Designing a minibinder against a Pantoea response regulator receiver protein

The target is a response regulator receiver protein from Pantoea, with the sequence: MSAKIWLVDDDTPLRESIAFLLKTLGYEVVDFAELGGFEACTPEPEAEPFSGCLLLDVPLADFNGPGWLEENKQRHPLLPVIIMDDHDIPEAYRQDAFAAFTKPLDVEQLLESIKQAMAESARRVEGWRSG

The starting binder has the sequence: MPPKISKKQLNEVIERFDEKEADFTRRAKEEKKKKSEEEREKIDRRYAEFKEEIDSMKKILYKMSEDD

Predicted starting complex, target first:
Amino acid sequence: MSAKIWLVDDDTPLRESIAFLLKTLGYEVVDFAELGGFEACTPEPEAEPFSGCLLLDVPLADFNGPGWLEENKQRHPLLPVIIMDDHDIPEAYRQDAFAAFTKPLDVEQLLESIKQAMAESARRVEGWRSG
Amino acid sequence: MPPKISKKQLNEVIERFDEKEADFTRRAKEEKKKKSEEEREKIDRRYAEFKEEIDSMKKILYKMSEDD
Repeated sequence: MSAKIWLVDDDTPLRESIAFLLKTLGYEVVDFAELGGFEACTPEPEAEPFSGCLLLDVPLADFNGPGWLEENKQRHPLLPVIIMDDHDIPEAYRQDAFAAFTKPLDVEQLLESIKQAMAESARRVEGWRSG
Repeated sequence: MPPKISKKQLNEVIERFDEKEADFTRRAKEEKKKKSEEEREKIDRRYAEFKEEIDSMKKILYKMSEDD
């Protein structure tokens, strides 16, 4: 399983622009308008867990905050999460997320954070494979 | 460090971003025809945010061409 950027954002113009930028920079990107689309993606039993980075643009109708982040961490342990939000991001989200950004996005800082998250995922993959 | 791109690739990618901005503008104008003053103001704010984000993305792309 190759590392991917997983993008969830119901703001279609922004989602398409971010995905296009990231693909231009050489990343493999899979995007969804709804969190349920991402949640339907499941690794095969005994396959390597998903790796890369999840970009999660909130608010989303089916995102319940810290509970979702904790559950996702269990389901996808090799996949750091970056949160993007219109409002100040609660401290509880920052504790469970790799990074968090308020809009309008500082795209340069976002890209640096994505680079760092991808590197962290790669370190987690090495740890998982050695265990 | 982002990969370098040719001037031709840069122009093509910038044109794609300009098309996305133009499409947003066209759709916003149509949507505002059906909306109250309050809703029109929300659409204008979202457009300003989108433009700022697109401009930031274009800056990154220009750096990829100028990073010699």

All structures and effects on binding here are computed predictions, plausible estimates that have not been measured.

What happens when M64N puts a small polar residue near the end of the binder's second helix? Predicted affinity rises, and this design becomes the current lead. N64 rests against target L25 as the methionine does, and binder I60 gains contact with target L21. A long hydrophobic side chain seems unnecessary here, though the contacts do not show why asparagine is preferred.

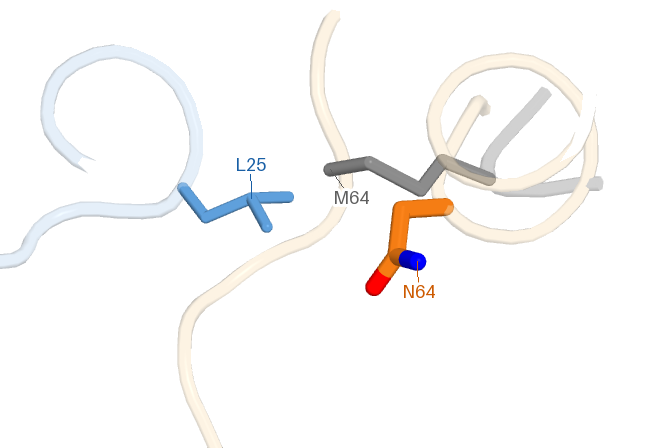
M64N beside target L25, with the old side chain in gray, the new one in orange and the target's residues in blue. Each close-up shows one of several predicted models, with close polar atoms joined by dashes; the text goes by what most predictions agree on, which may be fewer bonds.

How does L61D, one turn back along that helix, fare? Predicted affinity falls sharply, so the change is dropped. Binder L61 lies against target L21, whereas the aspartate variant cannot be placed on the target with confidence. The likely cost is burying a negative charge against a hydrophobic surface that offers it no partner.

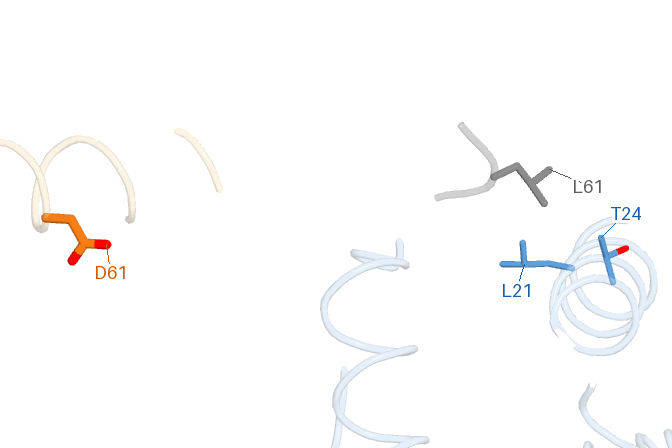
L61D, laid onto the earlier design's pose, near target L21 and T24.

What comes of adding a hydroxyl to two binder rings with F24Y and F50Y? Predicted affinity stays about level, and neither change is kept. Both rings touch target P13 before and after, and Y50 also reaches target L14 and hydrogen bonds to target S17. These added contacts bring no net benefit to the pair, perhaps because a hydroxyl must give up bonds to water to enter an interface.

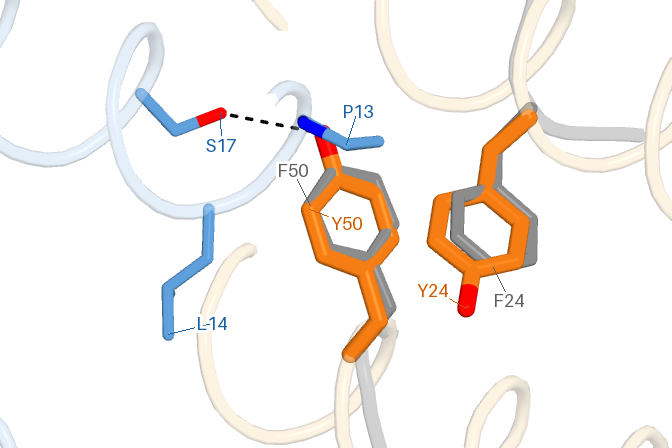
F24Y and F50Y with target P13, L14 and S17.

What does E49P do in the binder's second helix? It causes a large predicted loss, and the current lead stands. E49 sits against target P104, but with proline there the binder has no reliable placement. Proline lacks the backbone hydrogen needed for a helical hydrogen bond, so it probably distorts the helix that carries much of the binding face.

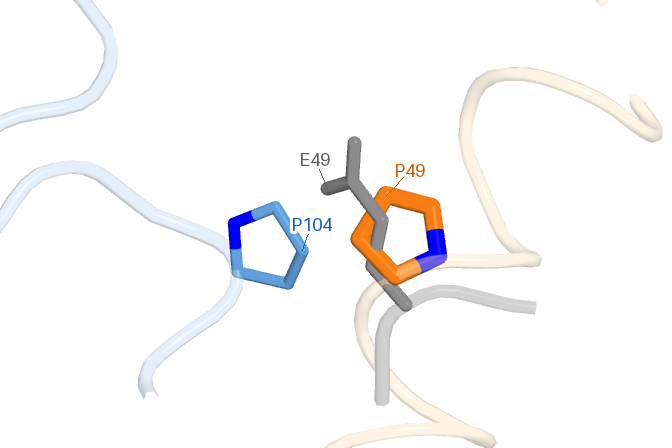
E49P next to target P104.

Suppose the same position takes E49D, together with K59R: what follows? The modelled interface improves, and both changes enter the current lead. D49 keeps the contact with target P104, while R59 forms a salt bridge with target E108, which the lysine only grazes. Binder S56 also gains hydrogen bonds to the backbone of target V107 and E108, and binder I60 reaches target L25. Better anchoring around E108 is a plausible explanation, but this step cannot divide the credit between the changes.

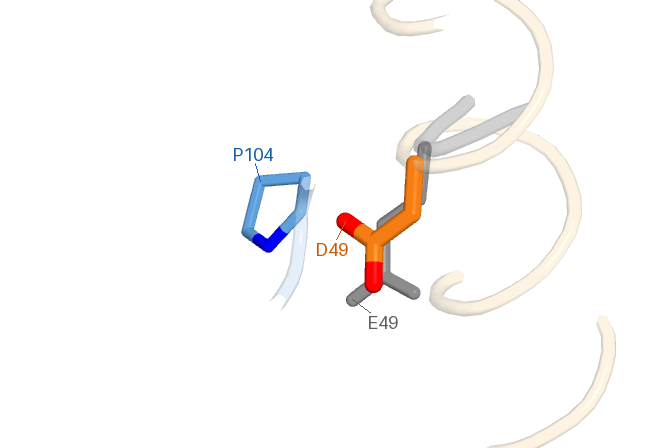
E49D next to target P104.

How does the binder respond to F17L with E53H? Predicted affinity decreases greatly, and both are discarded. Binder F17 spreads across target S17, F20 and L21, whereas leucine just brushes F20. H53 retains the glutamate's contacts with target L14, P104 and L105, including the hydrogen bond to the L105 backbone. Elsewhere, binder S56 and R59 lose their bonds to target E108 and binder I60 leaves target L21, although binder K20 gains a salt bridge to target E16. The missing aromatic ring is a natural suspect, but the histidine may contribute too.

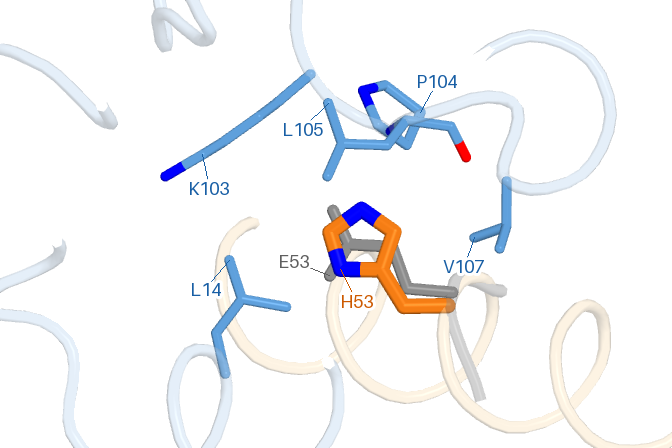
E53H among target L14, K103, P104, L105 and V107.

And what about E53S on its own? The predicted loss is large, so E53 stays. Serine still hydrogen bonds to the backbone of target L105 but gives up the packing against target L14, P104 and L105. The same links to target E108 and L21 disappear as in the previous step, and new contacts with target E16 and K103 do not compensate. The hydrogen bond alone appears insufficient, and glutamate's length and shape may help seat the whole helix.

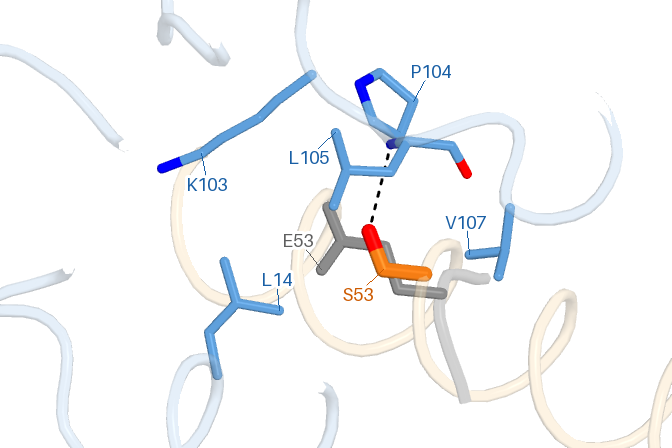
E53S among target L14, K103, P104, L105 and V107.

What is the effect of a larger ring, F50W? Predicted affinity falls, and the current lead keeps its phenylalanine. F50 touches target P13, and tryptophan adds contact with target L14 plus hydrogen bonds to the target's P13 backbone and S17. However, binder F17 loses target L21, binder K20 loses target S17, and binder E53 loses target L14. The bulky ring seems to win its contacts at its neighbours' expense.

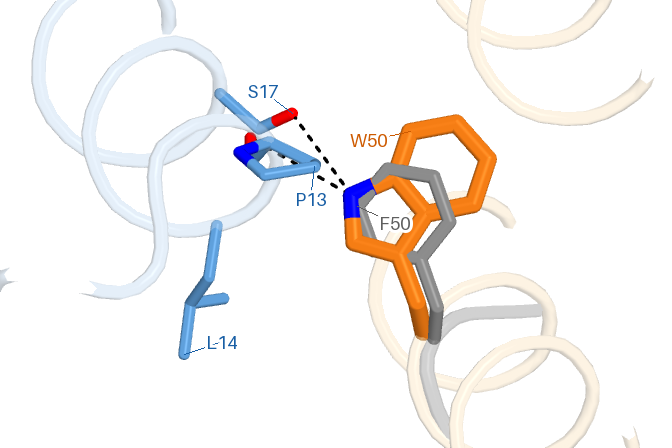
F50W with target P13, L14 and S17.

Where does shortening an acidic side chain with E52D leave the design? Predicted affinity is essentially unchanged, and the change is not adopted. Binder E52 leans on target P104, while aspartate makes no lasting contact with the target. That contact therefore looks dispensable, unlike the packing of neighbouring E53.

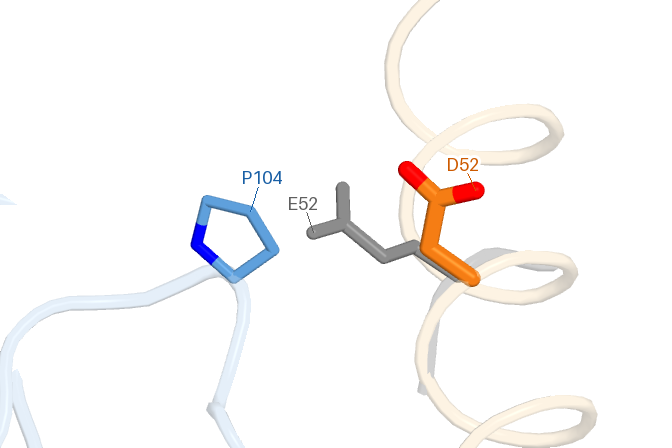
E52D near target P104.

How does L61H compare with the current lead? The modelled interface deteriorates badly, and leucine is retained. Histidine preserves the contact with target L21 and adds a hydrogen bond to target T24. Meanwhile binder F17 parts from target S17, binder E53 from target L14, and binder S56 loses its bond to the backbone of target V107. Taken with L61D, this suggests that the site needs a nonpolar side chain of suitable shape more than a polar partner.

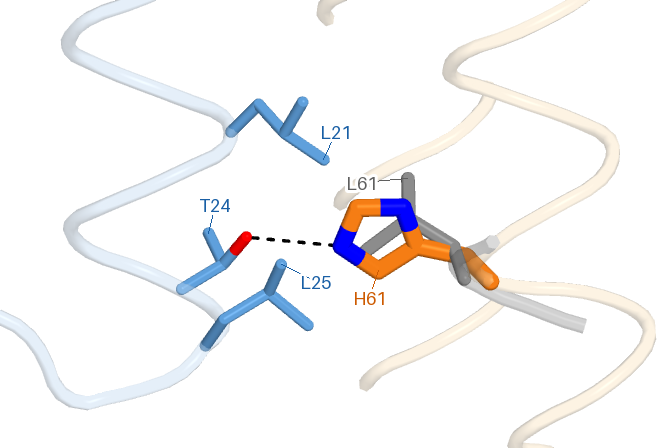
L61H with target L21, T24 and L25.

What results from trimming the binder's first helix with V13A? Predicted affinity increases, and A13 joins the current lead. Valine touches target F20 and T24, while alanine touches only F20, and binder K20 now forms a salt bridge with target E16. A smaller side chain may let the helix settle more comfortably over F20. The same salt bridge appears in several losing variants, so it is no guarantee of a gain.

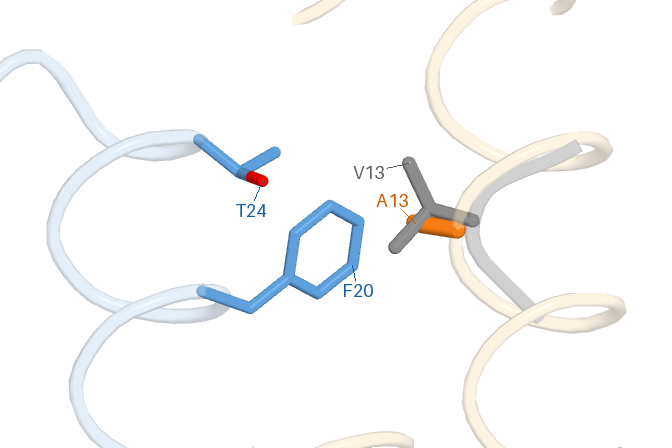
V13A beside target F20 and T24.

What if P2Y, F17Y, M57R and K63R arrive together? Predicted affinity falls steeply, and all four are set aside. In the current lead, binder P2 meets target L25 and Y27, F17 covers target S17, F20 and L21, and K63 pairs with target E108. Binder M57 nestles among target S17, I18, L21 and V107. The variant has no trustworthy bound arrangement. A charged arginine in the largely hydrophobic site of M57 is a likely cause, though no change is tested alone.

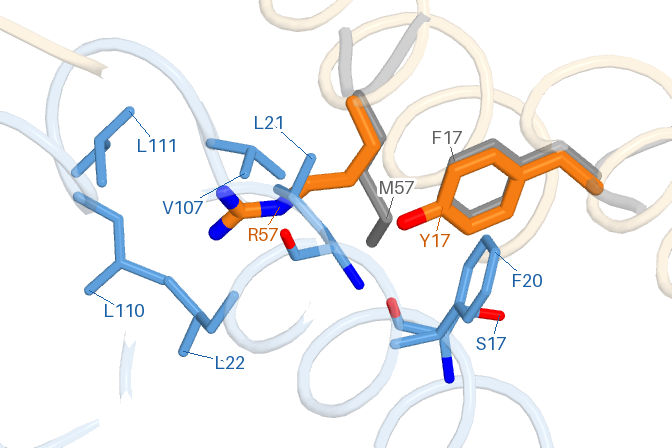
M57R and F17Y, laid onto the earlier design's pose, with target residues including S17, F20, L21 and V107.

How does the combination of F17Y, E52D, E53Q and I54D turn out? It gives a large predicted loss, leaving the current lead in place. The binder's position becomes too uncertain to read contacts from. Beforehand, binder F17 and E53 make broad contacts, while E52 only skims target P104 and I54 only skims target S17. Since E52D alone makes little difference in an earlier step, suspicion falls on the others. I54D might disturb packing between the binder's helices, but the altered ring or the loss of E53's charge could also matter.

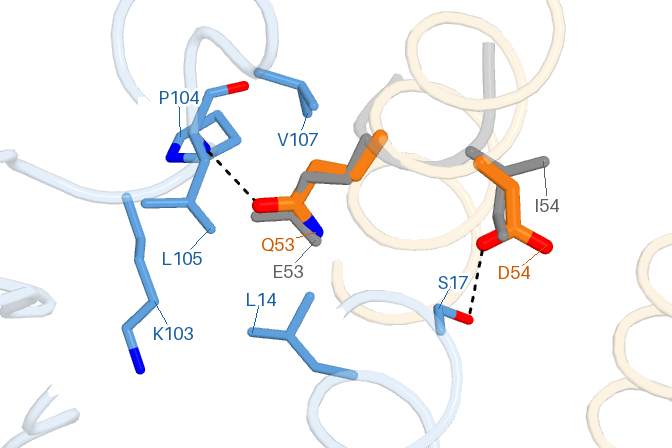
E53Q and I54D with target L14, S17, K103, P104, L105 and V107.

What do P2L, P3K, E21V and R46Y do as a group? They yield a predicted gain, and all four pass into the current lead. Binder L2 contacts target G26 and Y27, where proline contacts L25 and Y27, and K3 comes lightly against target L25. Binder position 21 has no stable target contact either way. Y46 replaces the arginine's salt bridge to target D11 with a hydrogen bond and packing against the same residue.

The surrounding contacts shift too. Binder I14, F24 and F50 gain target F20, T12 and S17, respectively, while binder R16, F17 and K20 lose their packing against target F20, L21 and S17. The benefit may come from this overall reseating, and it cannot be assigned to one change.

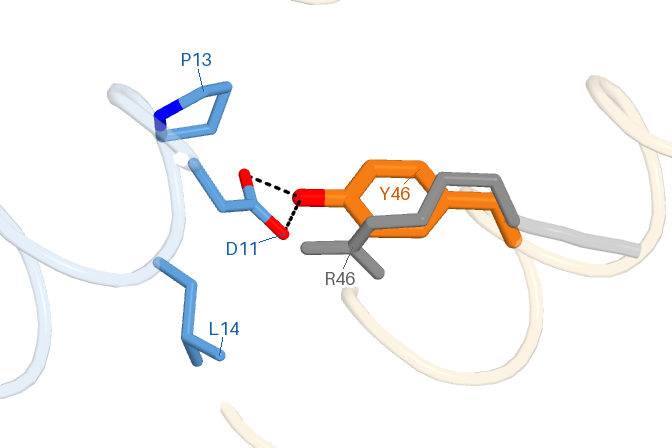
R46Y with target D11, P13 and L14.

What is the outcome of K3R, F17H, M57L and L61Y? Predicted affinity decreases severely, and none is carried forward. The current lead's K3 has only a glancing contact with target L25, but F17 lies on target S17 and F20, M57 on target S17, I18, L21 and V107, and L61 on target F20, L21, T24 and L25. No dependable complex emerges for the variant. Reshaping three central side chains at once probably spoils the hydrophobic fit, though their separate effects are unknown.

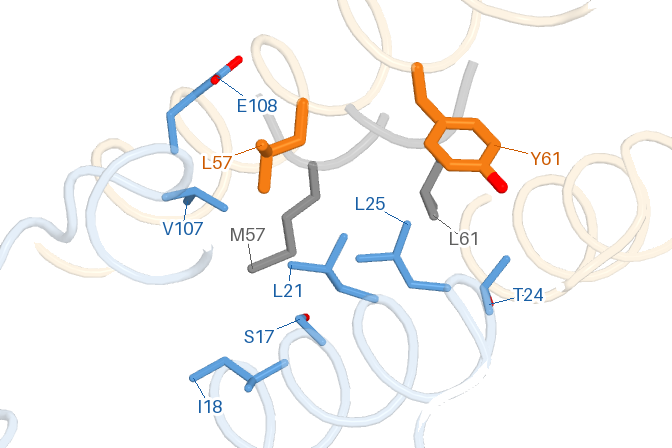
M57L and L61Y, laid onto the earlier design's pose, with target residues including I18, L21, T24, L25 and V107.

What follows from removing a charge with E19Q? Predicted affinity holds about steady, and the current lead is retained. Neither glutamate nor glutamine at this position in the binder's first helix keeps contact with the target, which probably explains the indifference.

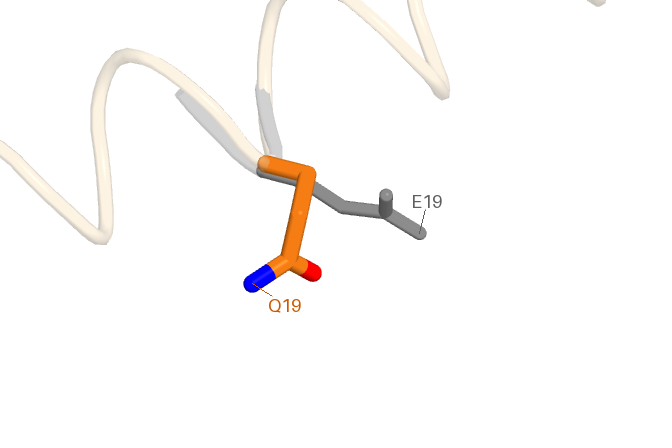
E19Q, with no target residue close enough to be drawn.

The best design overall carries P2L, P3K, V13A, E21V, R46Y, E49D, K59R and M64N. It shows a large predicted gain over the start, and its interface is modelled with confidence.

Its sequence is: MLKKISKKQLNEAIERFDEKVADFTRRAKEEKKKKSEEEREKIDRYYADFKEEIDSMKRILYKNSEDD

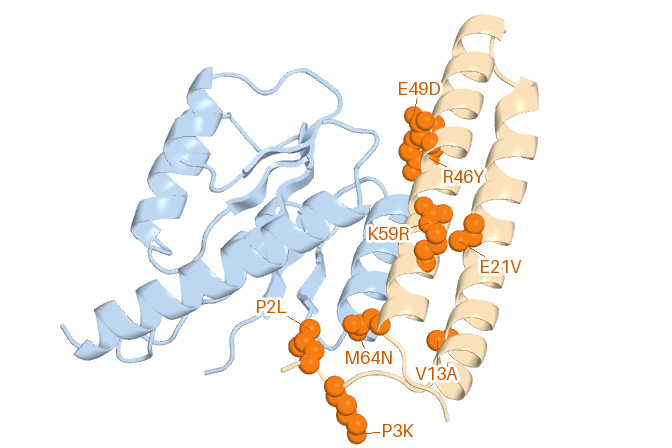
The whole final complex, with the target in pale blue, the binder in pale orange and the side chains that differ from the start as orange spheres.

Against this target, the predictions favor a hydrophobic centre made of binder F17, M57, I60 and L61, covering target I18, F20, L21, L25 and V107. Leucine at 61 has direct support from single changes, while the case for F17 and M57 rests on their contacts and on combined changes. Beside this centre, they favor a small residue at binder position 13, phenylalanine over tryptophan at 50, and glutamate at 53, which both packs against the target and bonds to its L105 backbone.

Around the rim, the predictions favor asparagine at binder position 64. They also favor D49 with R59, and the set that places L2 by target Y27 and Y46 by target D11, although these are supported only as groups. They disfavor charged or polar replacements in the hydrophobic centre, proline within the second helix, a short side chain at 53, and added bulk or hydrogen bonds that cost neighbouring residues their contacts.